Designing a minibinder for a Pseudomonas DUF3077 protein

The target is a DUF3077 domain-containing protein from an unclassified Pseudomonas: MSDISELETAGVTSFARCGDGEHRLFSINPHIPANVALEYASMLQNCASQLMLDAAMGEGERHIAWAAFYMGEMAAAIVDDVSIRNPSLP

The starting binder is an 88-residue minibinder: DRVRRQLRRILLPHAEGAVLVASILARMIRRGDDENGEEFRGIARWFLDYARRLARILEALMDEDDPDARRRRERILDAIARISRALA

Folding the sequences together gives this model.
């Protein structure tokens, strides 16, 4: 029976735009089992969501919003990299 | 398919979280002064675009034996539209 752990990252997705968007600093490593990679992506998104809930209560809002973005960017890169390698996904 | 169900279980909360982040930013923009408004708007739009992409992936992952997942995806799309209007 097929399991998500049999899928893996492709290693072709980069993120962390810089130089007016001309460059990306980081990329996803290939051959990471999808269950491991997607668990990490879930953790990043959960952290981003919790940070923003905390920010709604008061202080440090700008820095917290950017932290949430950076975590979201990493999570999205992981999801995209798994999706590219697994053609059963759109 | 077991893989499709596993992916739905991961990606639905992911998209719901992205929508939540965008909704909080939209509320902060409406409450706050304009000093951070363009930055927060940019971040919120990024999360909405990401949630849209996840919703497209989720559409391809749907099965008829999981109507709850389909309903959650529809709510995600409705929220994206509502928040997009609030950011306009």
């Amino acid at each position: 029976m097929s399991d998500i752990s049999e899928l893996e990252t492709a290693g072709v997705t980069s993120f962390a735009r810089c130089g007016d968007g001309e460059h990306r600093l980081f990329s996803i490593n290939p051959h990471i089992p999808a269950n491991v990679a997607l668990e990490y992506a879930s953790m990043l998104q959960n952290c981003a969501s919790q940070l923003m809930l905390d920010a709604a209560m008061g202080e440090g809002e700008r820095h917290i919003a950017w932290a949430a973005f950076y975590m979201g960017e990493m999570a999205a890169a992981i999801v995209d990299d798994v999706s590219i390698r697994n053609p059963s996904l759109p | 398919d077991r893989v499709r169900r596993q992916l739905r279980r991961i990606l639905l909360p992911h998209a719901e979280g992205a929508v939540l982040v965008a909704s909080i930013l939209a509320r902060m923009i409406r409450r706050g002064d304009d000093e951070n408004g363009e930055e927060f708007r940019g971040i919120a739009r990024w999360f909405l675009d990401y949630a849209r992409r996840l919703a497209r992936i989720l559409e391809a992952l749907m099965d008829e034996d999981d109507p709850d997942a389909r309903r959650r995806r529809e709510r995600i799309l409705d929220a994206i539209a509502r928040i997009s209007r609030a950011l306009a």

The site is mostly helical. The binder's first helix runs from the target's N-terminus past Leu38, Ala41, Gln45 and Ser49 to Met52 and Leu53. Its second helix follows the target from Arg62 to Asp80, where small residues (Ala65, Ala68, Gly72, Ala76) leave room beside the rings of Trp66 and Phe69. The target's C-terminal Leu89 and Pro90 lie at one end of the site.

All structures here are computed, so every effect on binding is a prediction, not a measurement. Each mutant is made from the best design so far, initially the starting binder, and compared with it. Substitutions always refer to the binder.

1. What do A18E and L20I do in the first helix? Predicted binding is essentially unchanged. Glu18 rests against the target's Gln45, which alanine only grazed, while Ile20 gives up leucine's contact with target Leu53. The backbone of binder Gly17 also loses its hydrogen bond to target Ser49. Gains and losses may cancel, and neither substitution is kept.

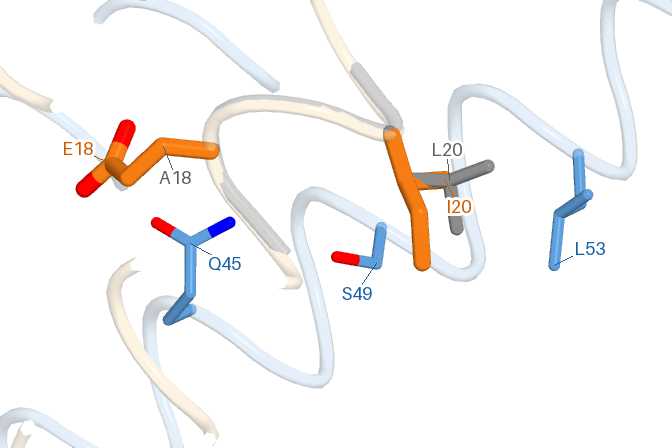
L20I and A18E near target Gln45, Ser49 and Leu53, with old side chains in gray, new ones in orange and target residues in blue. These views use one predicted model apiece and draw its polar contacts as dashes; the description keeps to bonds found in a majority of the models.

2. How does the binder fare with H14Q and I57V? The pair is predicted to be harmless, but offers no gain and is set aside. In the first helix, Gln14 keeps histidine's contacts with target Ala41 and Gln45 and adds a hydrogen bond to Ser42. In the second, the shorter Val57 withdraws from target Val79 and Ser83, which isoleucine hardly reached.

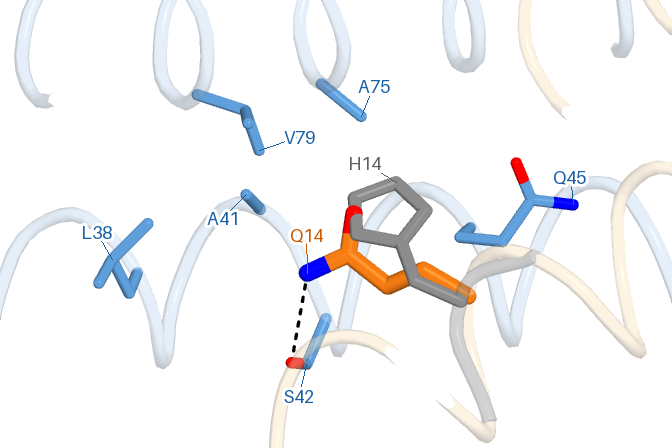
H14Q beside target Ala41, Ser42 and Gln45.

3. What happens with F40H and I43D in the second helix? Predicted binding is greatly reduced, and the mutant is dropped. Phe40 lay against target Arg62 and Ala65, and Ile43 against Ala65, Trp66 and Phe69. The mutant cannot be placed reliably on the target, so its contacts are unknown. Burying a charged aspartate on this nonpolar patch is plausibly costly, though His40 may contribute.

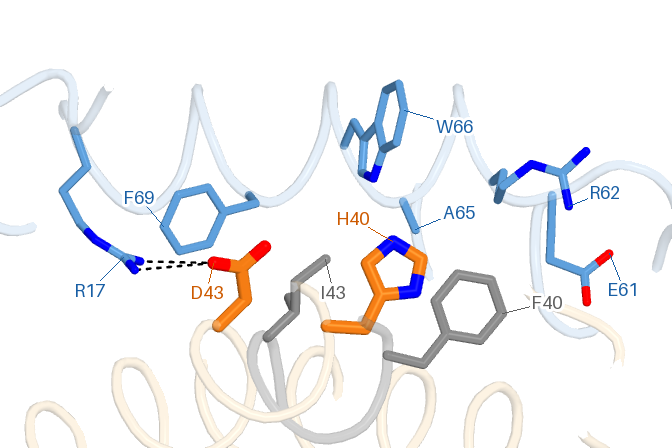
I43D and F40H with target Arg62, Ala65, Trp66 and Phe69.

4. Do E39V and W46R, on the same helix, make a difference? Predicted binding stays about level, so the starting binder remains. Val39 still touches target Trp66 but cannot form glutamate's salt bridge to Arg62. Trp46 covered target Phe69, Gly72, Glu73 and Ala76, whereas arginine retains only Phe69 and approaches the like-charged target Arg17. Binder Ile57 gains target Leu89, but the contacts do not readily explain this tolerance.

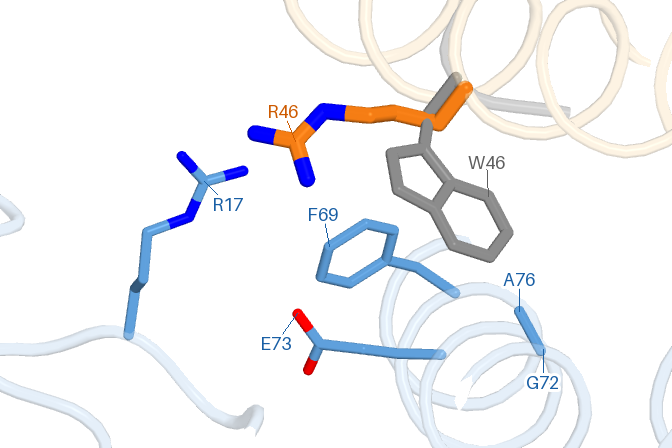
W46R among target Arg17, Phe69, Gly72, Glu73 and Ala76.

5. What comes of pairing L20A with F47H? This mutant is expected to be a much weaker binder and is discarded. Ala20 loses target Leu53 and only brushes Ser49. In the second helix, Phe47 sat over target Ala68, Phe69 and Gly72, and histidine trades that packing for a hydrogen bond to the Ala68 backbone. Since mutant 1 tolerates losing Leu53, the missing phenyl ring is the likelier cause, although it is not isolated.

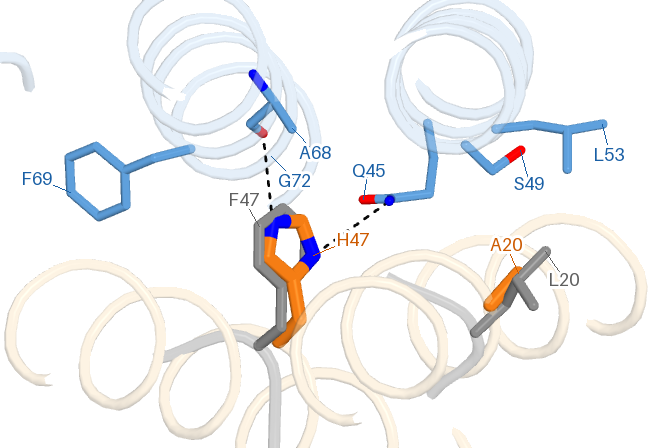
F47H and L20A with target Ser49, Leu53, Ala68, Phe69 and Gly72.

6. How about L25Y and L61M? Together they are predicted to be harmless, with no advantage to carry forward. Tyr25 keeps leucine's contact with target Met52 and hydrogen bonds to the Ala65 backbone. Met61 reaches target Leu89, where leucine had no steady partner. Possibly offsetting this, binder Gly17 loses its hydrogen bonds to target Gln45 and Ser49, and binder Met28 leaves Met52.

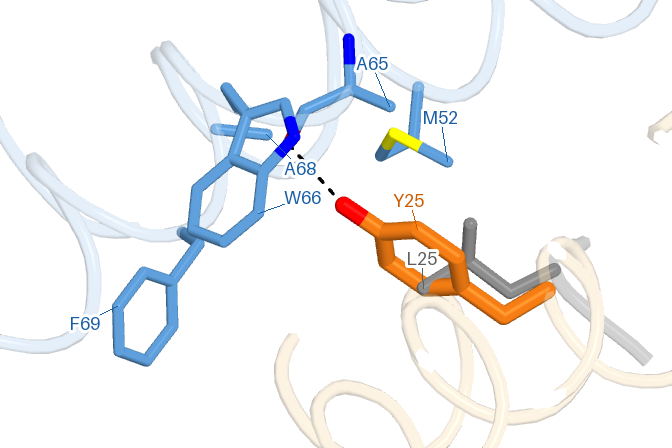
L25Y near target Met52 and Ala65.

7. Where do Q6R and W46F leave the design? Predicted binding is about the same, and neither is adopted. Early in the first helix, Gln6 hydrogen bonded to the backbone of target Ile4, while arginine merely skims target Asn35 and Glu39. Phe46 preserves tryptophan's contacts apart from target Ala76, suggesting that a smaller ring covers enough of this surface.

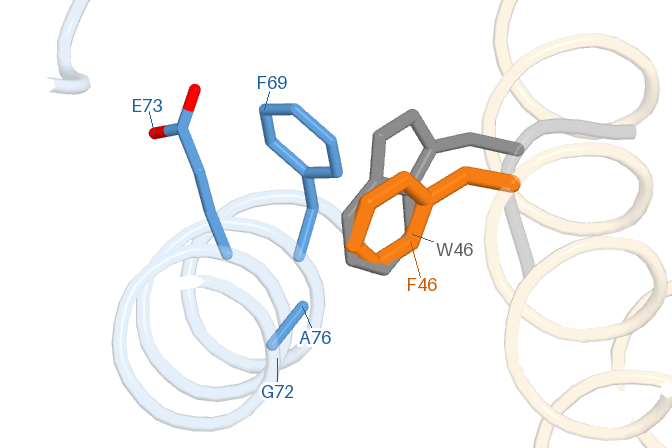
W46F against target Phe69, Gly72, Glu73 and Ala76.

8. What is the effect of Q6L with L54M? The mutant is expected to bind about as well as the starting design, which stays. Leu6 exchanges the hydrogen bond to target Ile4 for packing against Ala34, Asn35 and Leu38, perhaps an even trade. In the second helix, Met54 loses a contact with target Val79 that was already faint.

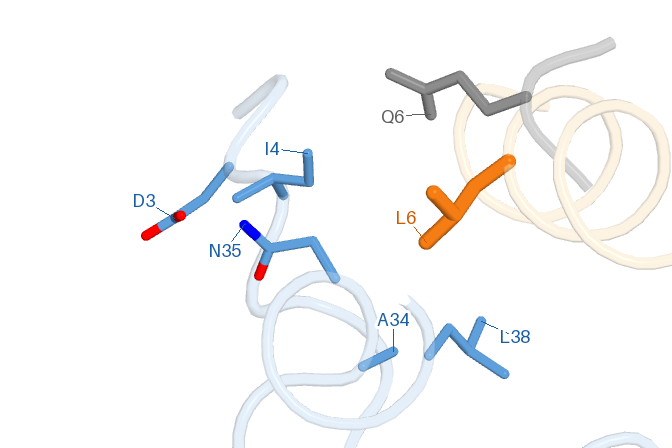
Q6L with target Ile4, Ala34, Asn35 and Leu38.

9. What follows from H14I and Y50H? Predicted binding is improved, and this becomes the best design so far. Ile14 holds target Ala41 and Gln45, as histidine did, and also meets Ser42. In the second helix, His50 touches target Ala76 just as tyrosine did. A branched nonpolar residue at 14 may fit snugly and cost less to bury, but the gain can only be credited to the pair.

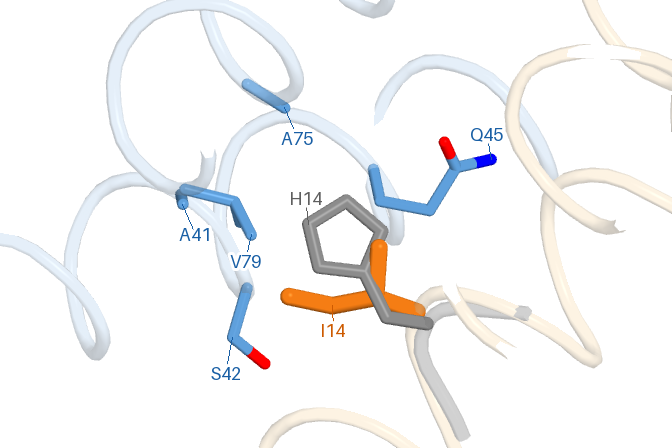
H14I beside target Ala41, Ser42 and Gln45.

10. How does this design respond to A18S and M28R in the first helix? Predicted binding is effectively unchanged, so both are left behind. Ser18 turns a glancing contact with target Gln45 into a hydrogen bond. Arg28 forms a salt bridge with target Glu61, which methionine simply touched. These polar bonds may only repay the cost of displacing water.

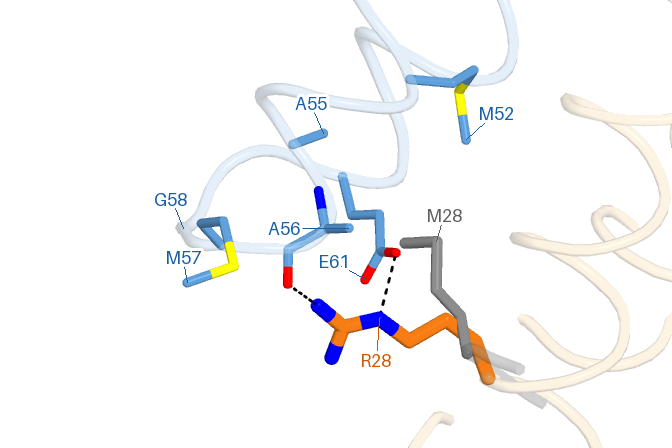
M28R near target Met52, Ala55 and Glu61.

11. Do Q6Y and L61F shift the balance? They are predicted to be neutral and are not retained. Tyr6 stays against target Ile4 but moves its hydrogen bonding from target Asp3 and Ile4 to target Asn35 and Glu39. Phe61 settles onto target Leu89, which leucine scarcely reached, while binder Leu7 loses Ile4. This end of the interface seems to accept several arrangements.

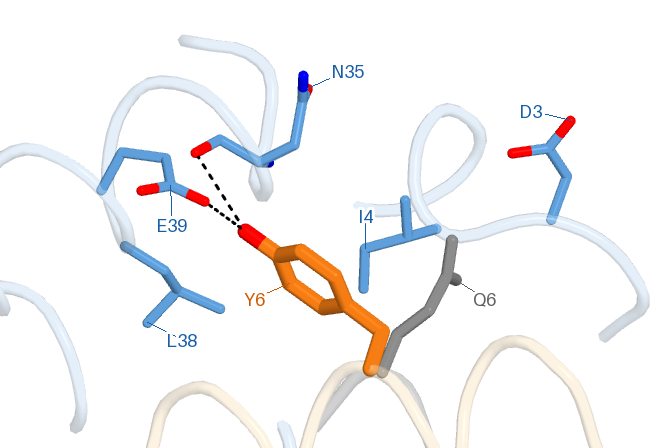
Q6Y among target Asp3, Ile4, Asn35 and Glu39.

12. What do I24V and L54E bring? Predicted binding holds roughly steady, and the design stays as it is. The shorter Val24 keeps target Met52 but loses Leu53. Glu54 leans on target Val79 as leucine did, perhaps through its methylene groups. Binder Ile57 and Ala60 pick up target Leu89 and Pro90, respectively, which may compensate.

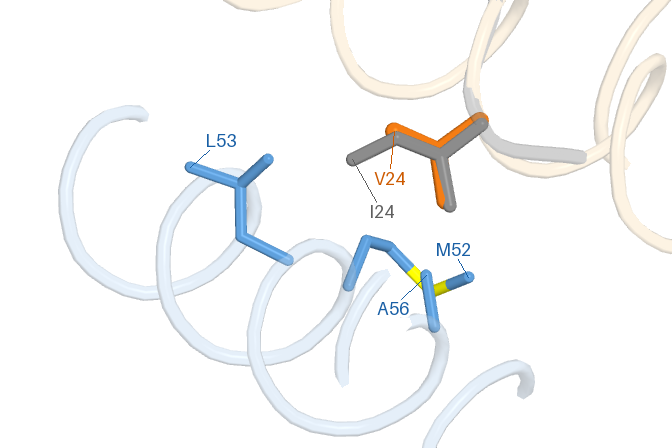
I24V beside target Met52, Leu53 and Ala56.

13. What if the second helix carries F40V and W46F? The combination is predicted to be harmless, though it is not kept. Val40 loses phenylalanine's contacts with target Glu61, Arg62 and Ala65, and Phe46 again lets go of target Ala76. Binder Ile57 and Ala60 gain target Pro90. The ring at 40 thus appears dispensable, which points toward Asp43 as the problem in mutant 3 without clearing His40.

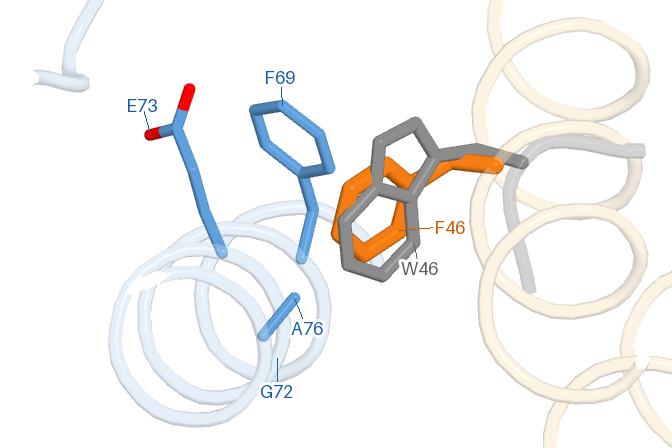
W46F with target Phe69, Gly72, Glu73 and Ala76.

14. How do R30E and I57K play out? The mutant is expected to be a stronger binder and takes over as the best design so far. Ile57 only grazed target Val79 and Ser83, whereas Lys57 lies along Val79 and Pro90 and hydrogen bonds to the Pro90 backbone. Binder Ala60 also regains that proline. Lysine's long chain and terminal amine plausibly secure the target's tail. Position 30, in the first helix, has no stable contact before or after, but its charge reversal could still matter.

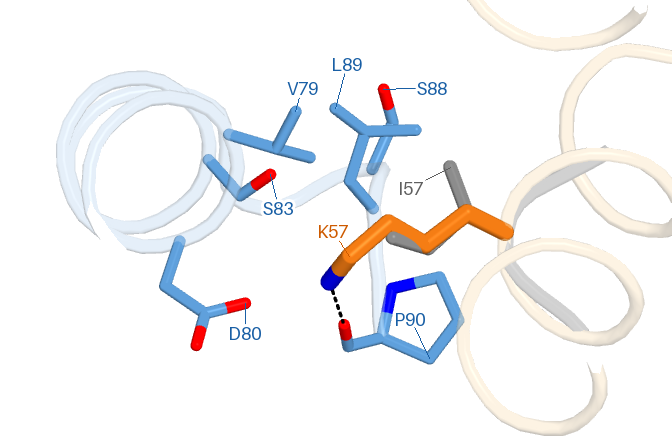
I57K near target Val79, Ser83 and Pro90.

15. Does anything change with V21T and W46F? Predicted binding is much the same, and neither goes forward. Val21 nestled against target Ser49 and Met52. The similarly shaped threonine keeps Met52 and hydrogen bonds to Gln45 and Ser49, which may pay for burying its hydroxyl. Phe46 loses target Ala76, while binder Arg53 gains a salt bridge to target Asp80.

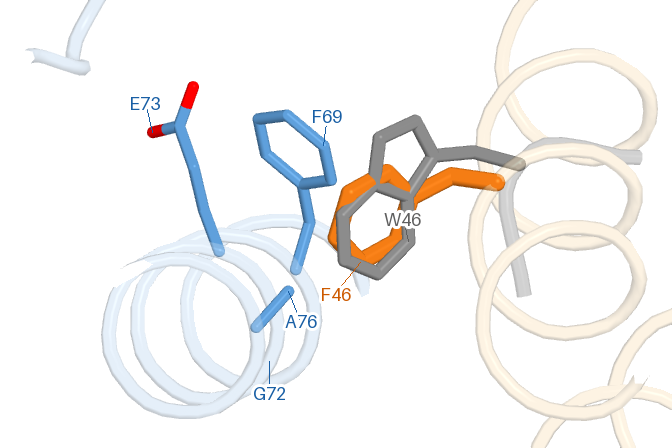
W46F beside target Phe69, Gly72, Glu73 and Ala76.

16. What is the result of I14E with W46S? The pair is predicted to be harmful and is rejected. Glu14 keeps isoleucine's partners and adds hydrogen bonding to target Ser42. Ser46 retains target Phe69 but uncovers Gly72, Glu73 and Ala76. Earlier mutants tolerate neutral Gln14, and Arg46 with the same lost contacts, so a buried charge at 14 is a reasonable suspect. Serine's small size may also play a part.

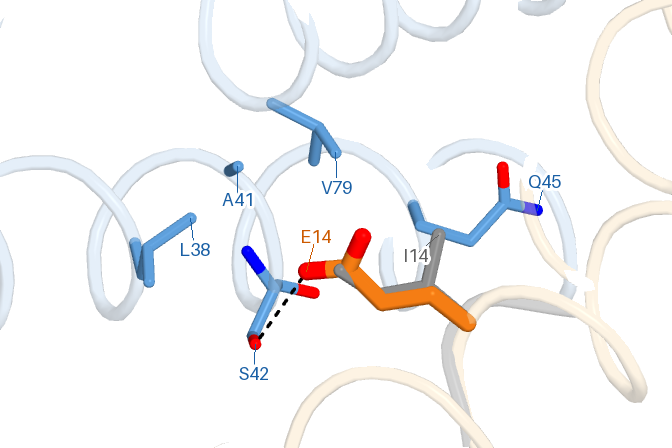
I14E among target Leu38, Ala41, Ser42 and Gln45.

17. How does W46F fare alongside D65S? This mutant is expected to be a comparable binder, and the best design so far stands. Position 65 lies in a binder loop, where neither residue makes lasting contact with the target. Phe46 covers target Phe69, Gly72 and Glu73 without Ala76, and binder Arg53 again pairs with target Asp80. Either aromatic residue appears adequate at 46.

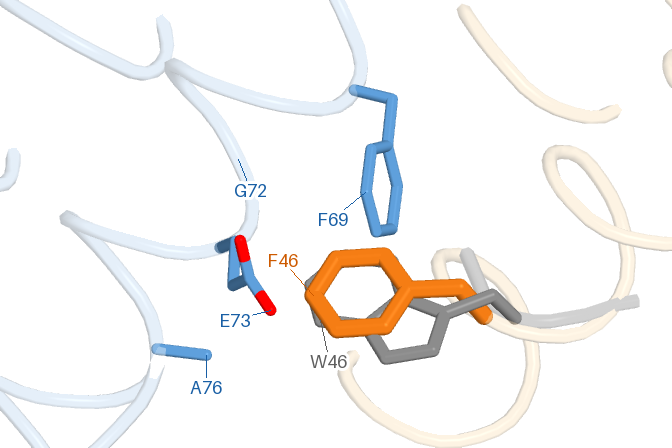
W46F near target Phe69, Gly72, Glu73 and Ala76.

18. What do R2W and L7F do near the binder's N-terminus? They leave predicted binding about where it was and are not carried on. Trp2 replaces a salt bridge to target Asp3 with packing against Met1. Phe7 keeps target Ile4 and extends to Leu38, Ser83 and Leu89, while binder Leu61 shifts from target Leu89 to Pro90. The added packing may simply balance the lost charge pair.

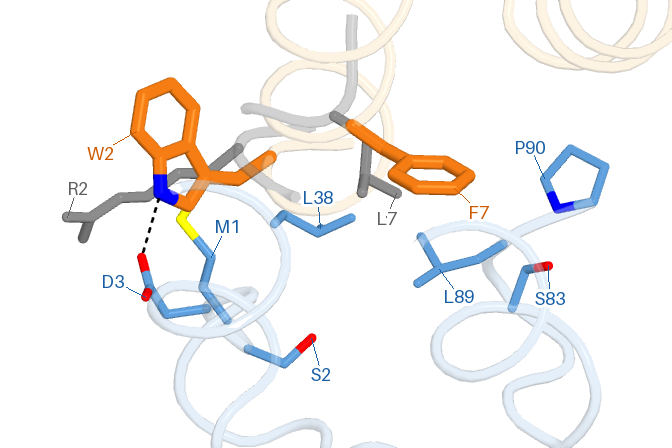
L7F and R2W with target Met1, Asp3, Leu38, Ser83 and Leu89.

19. How do E39I and I43F affect the design? They are predicted to be harmless, but do not displace the best design so far. Ile39 loses the salt bridge to target Arg62 and only brushes that residue and Trp66. Phe43 meets target Ala65, Trp66 and Phe69, as isoleucine did, suggesting that nonpolar character matters more here than exact shape.

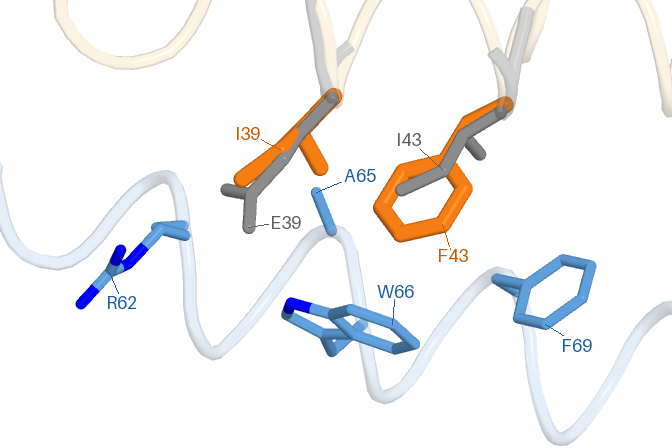
I43F and E39I against target Arg62, Ala65, Trp66 and Phe69.

The best design overall is mutant 14, which carries H14I, R30E, Y50H and I57K and is expected to be a much stronger binder than the start: DRVRRQLRRILLPIAEGAVLVASILARMIERGDDENGEEFRGIARWFLDHARRLARKLEALMDEDDPDARRRRERILDAIARISRALA

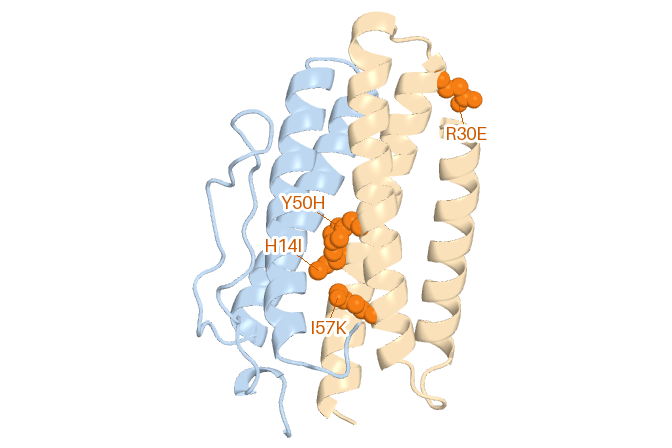
The final complex, with the target in pale blue, the binder in pale orange and side chains that differ from the start as orange spheres.

The predictions favor a binder that presents a largely nonpolar face across two helices. On the first, Ile14 sits against target Ala41, Ser42 and Gln45, and the backbone of binder Gly17 hydrogen bonds to target Gln45 and Ser49. Binder positions 20, 21, 24 and 25 cover the target's Met52 and Leu53 patch, mostly with aliphatic side chains.

On the second helix, the favored pattern is a hydrophobic residue at 43 against target Ala65, Trp66 and Phe69, and phenylalanine at 47 over the small target residues Ala68 and Gly72. Tryptophan or phenylalanine serves at 46, and lysine at 57 reaches the backbone of target Pro90. Ile14 and Lys57 are the likeliest sources of the predicted gains, although each arrives with a second substitution.

The modeled results argue against acidic residues at 14 or 43 and histidine at 47, with the caveat that their companions, W46S, F40H and L20A, may share the blame. Binder positions 6, 18, 39, 54 and 61 accept varied side chains with little predicted effect. An extra hydrogen bond or salt bridge often leaves predicted binding unchanged, so the predictions favor preserving the central nonpolar packing before adding polar contacts.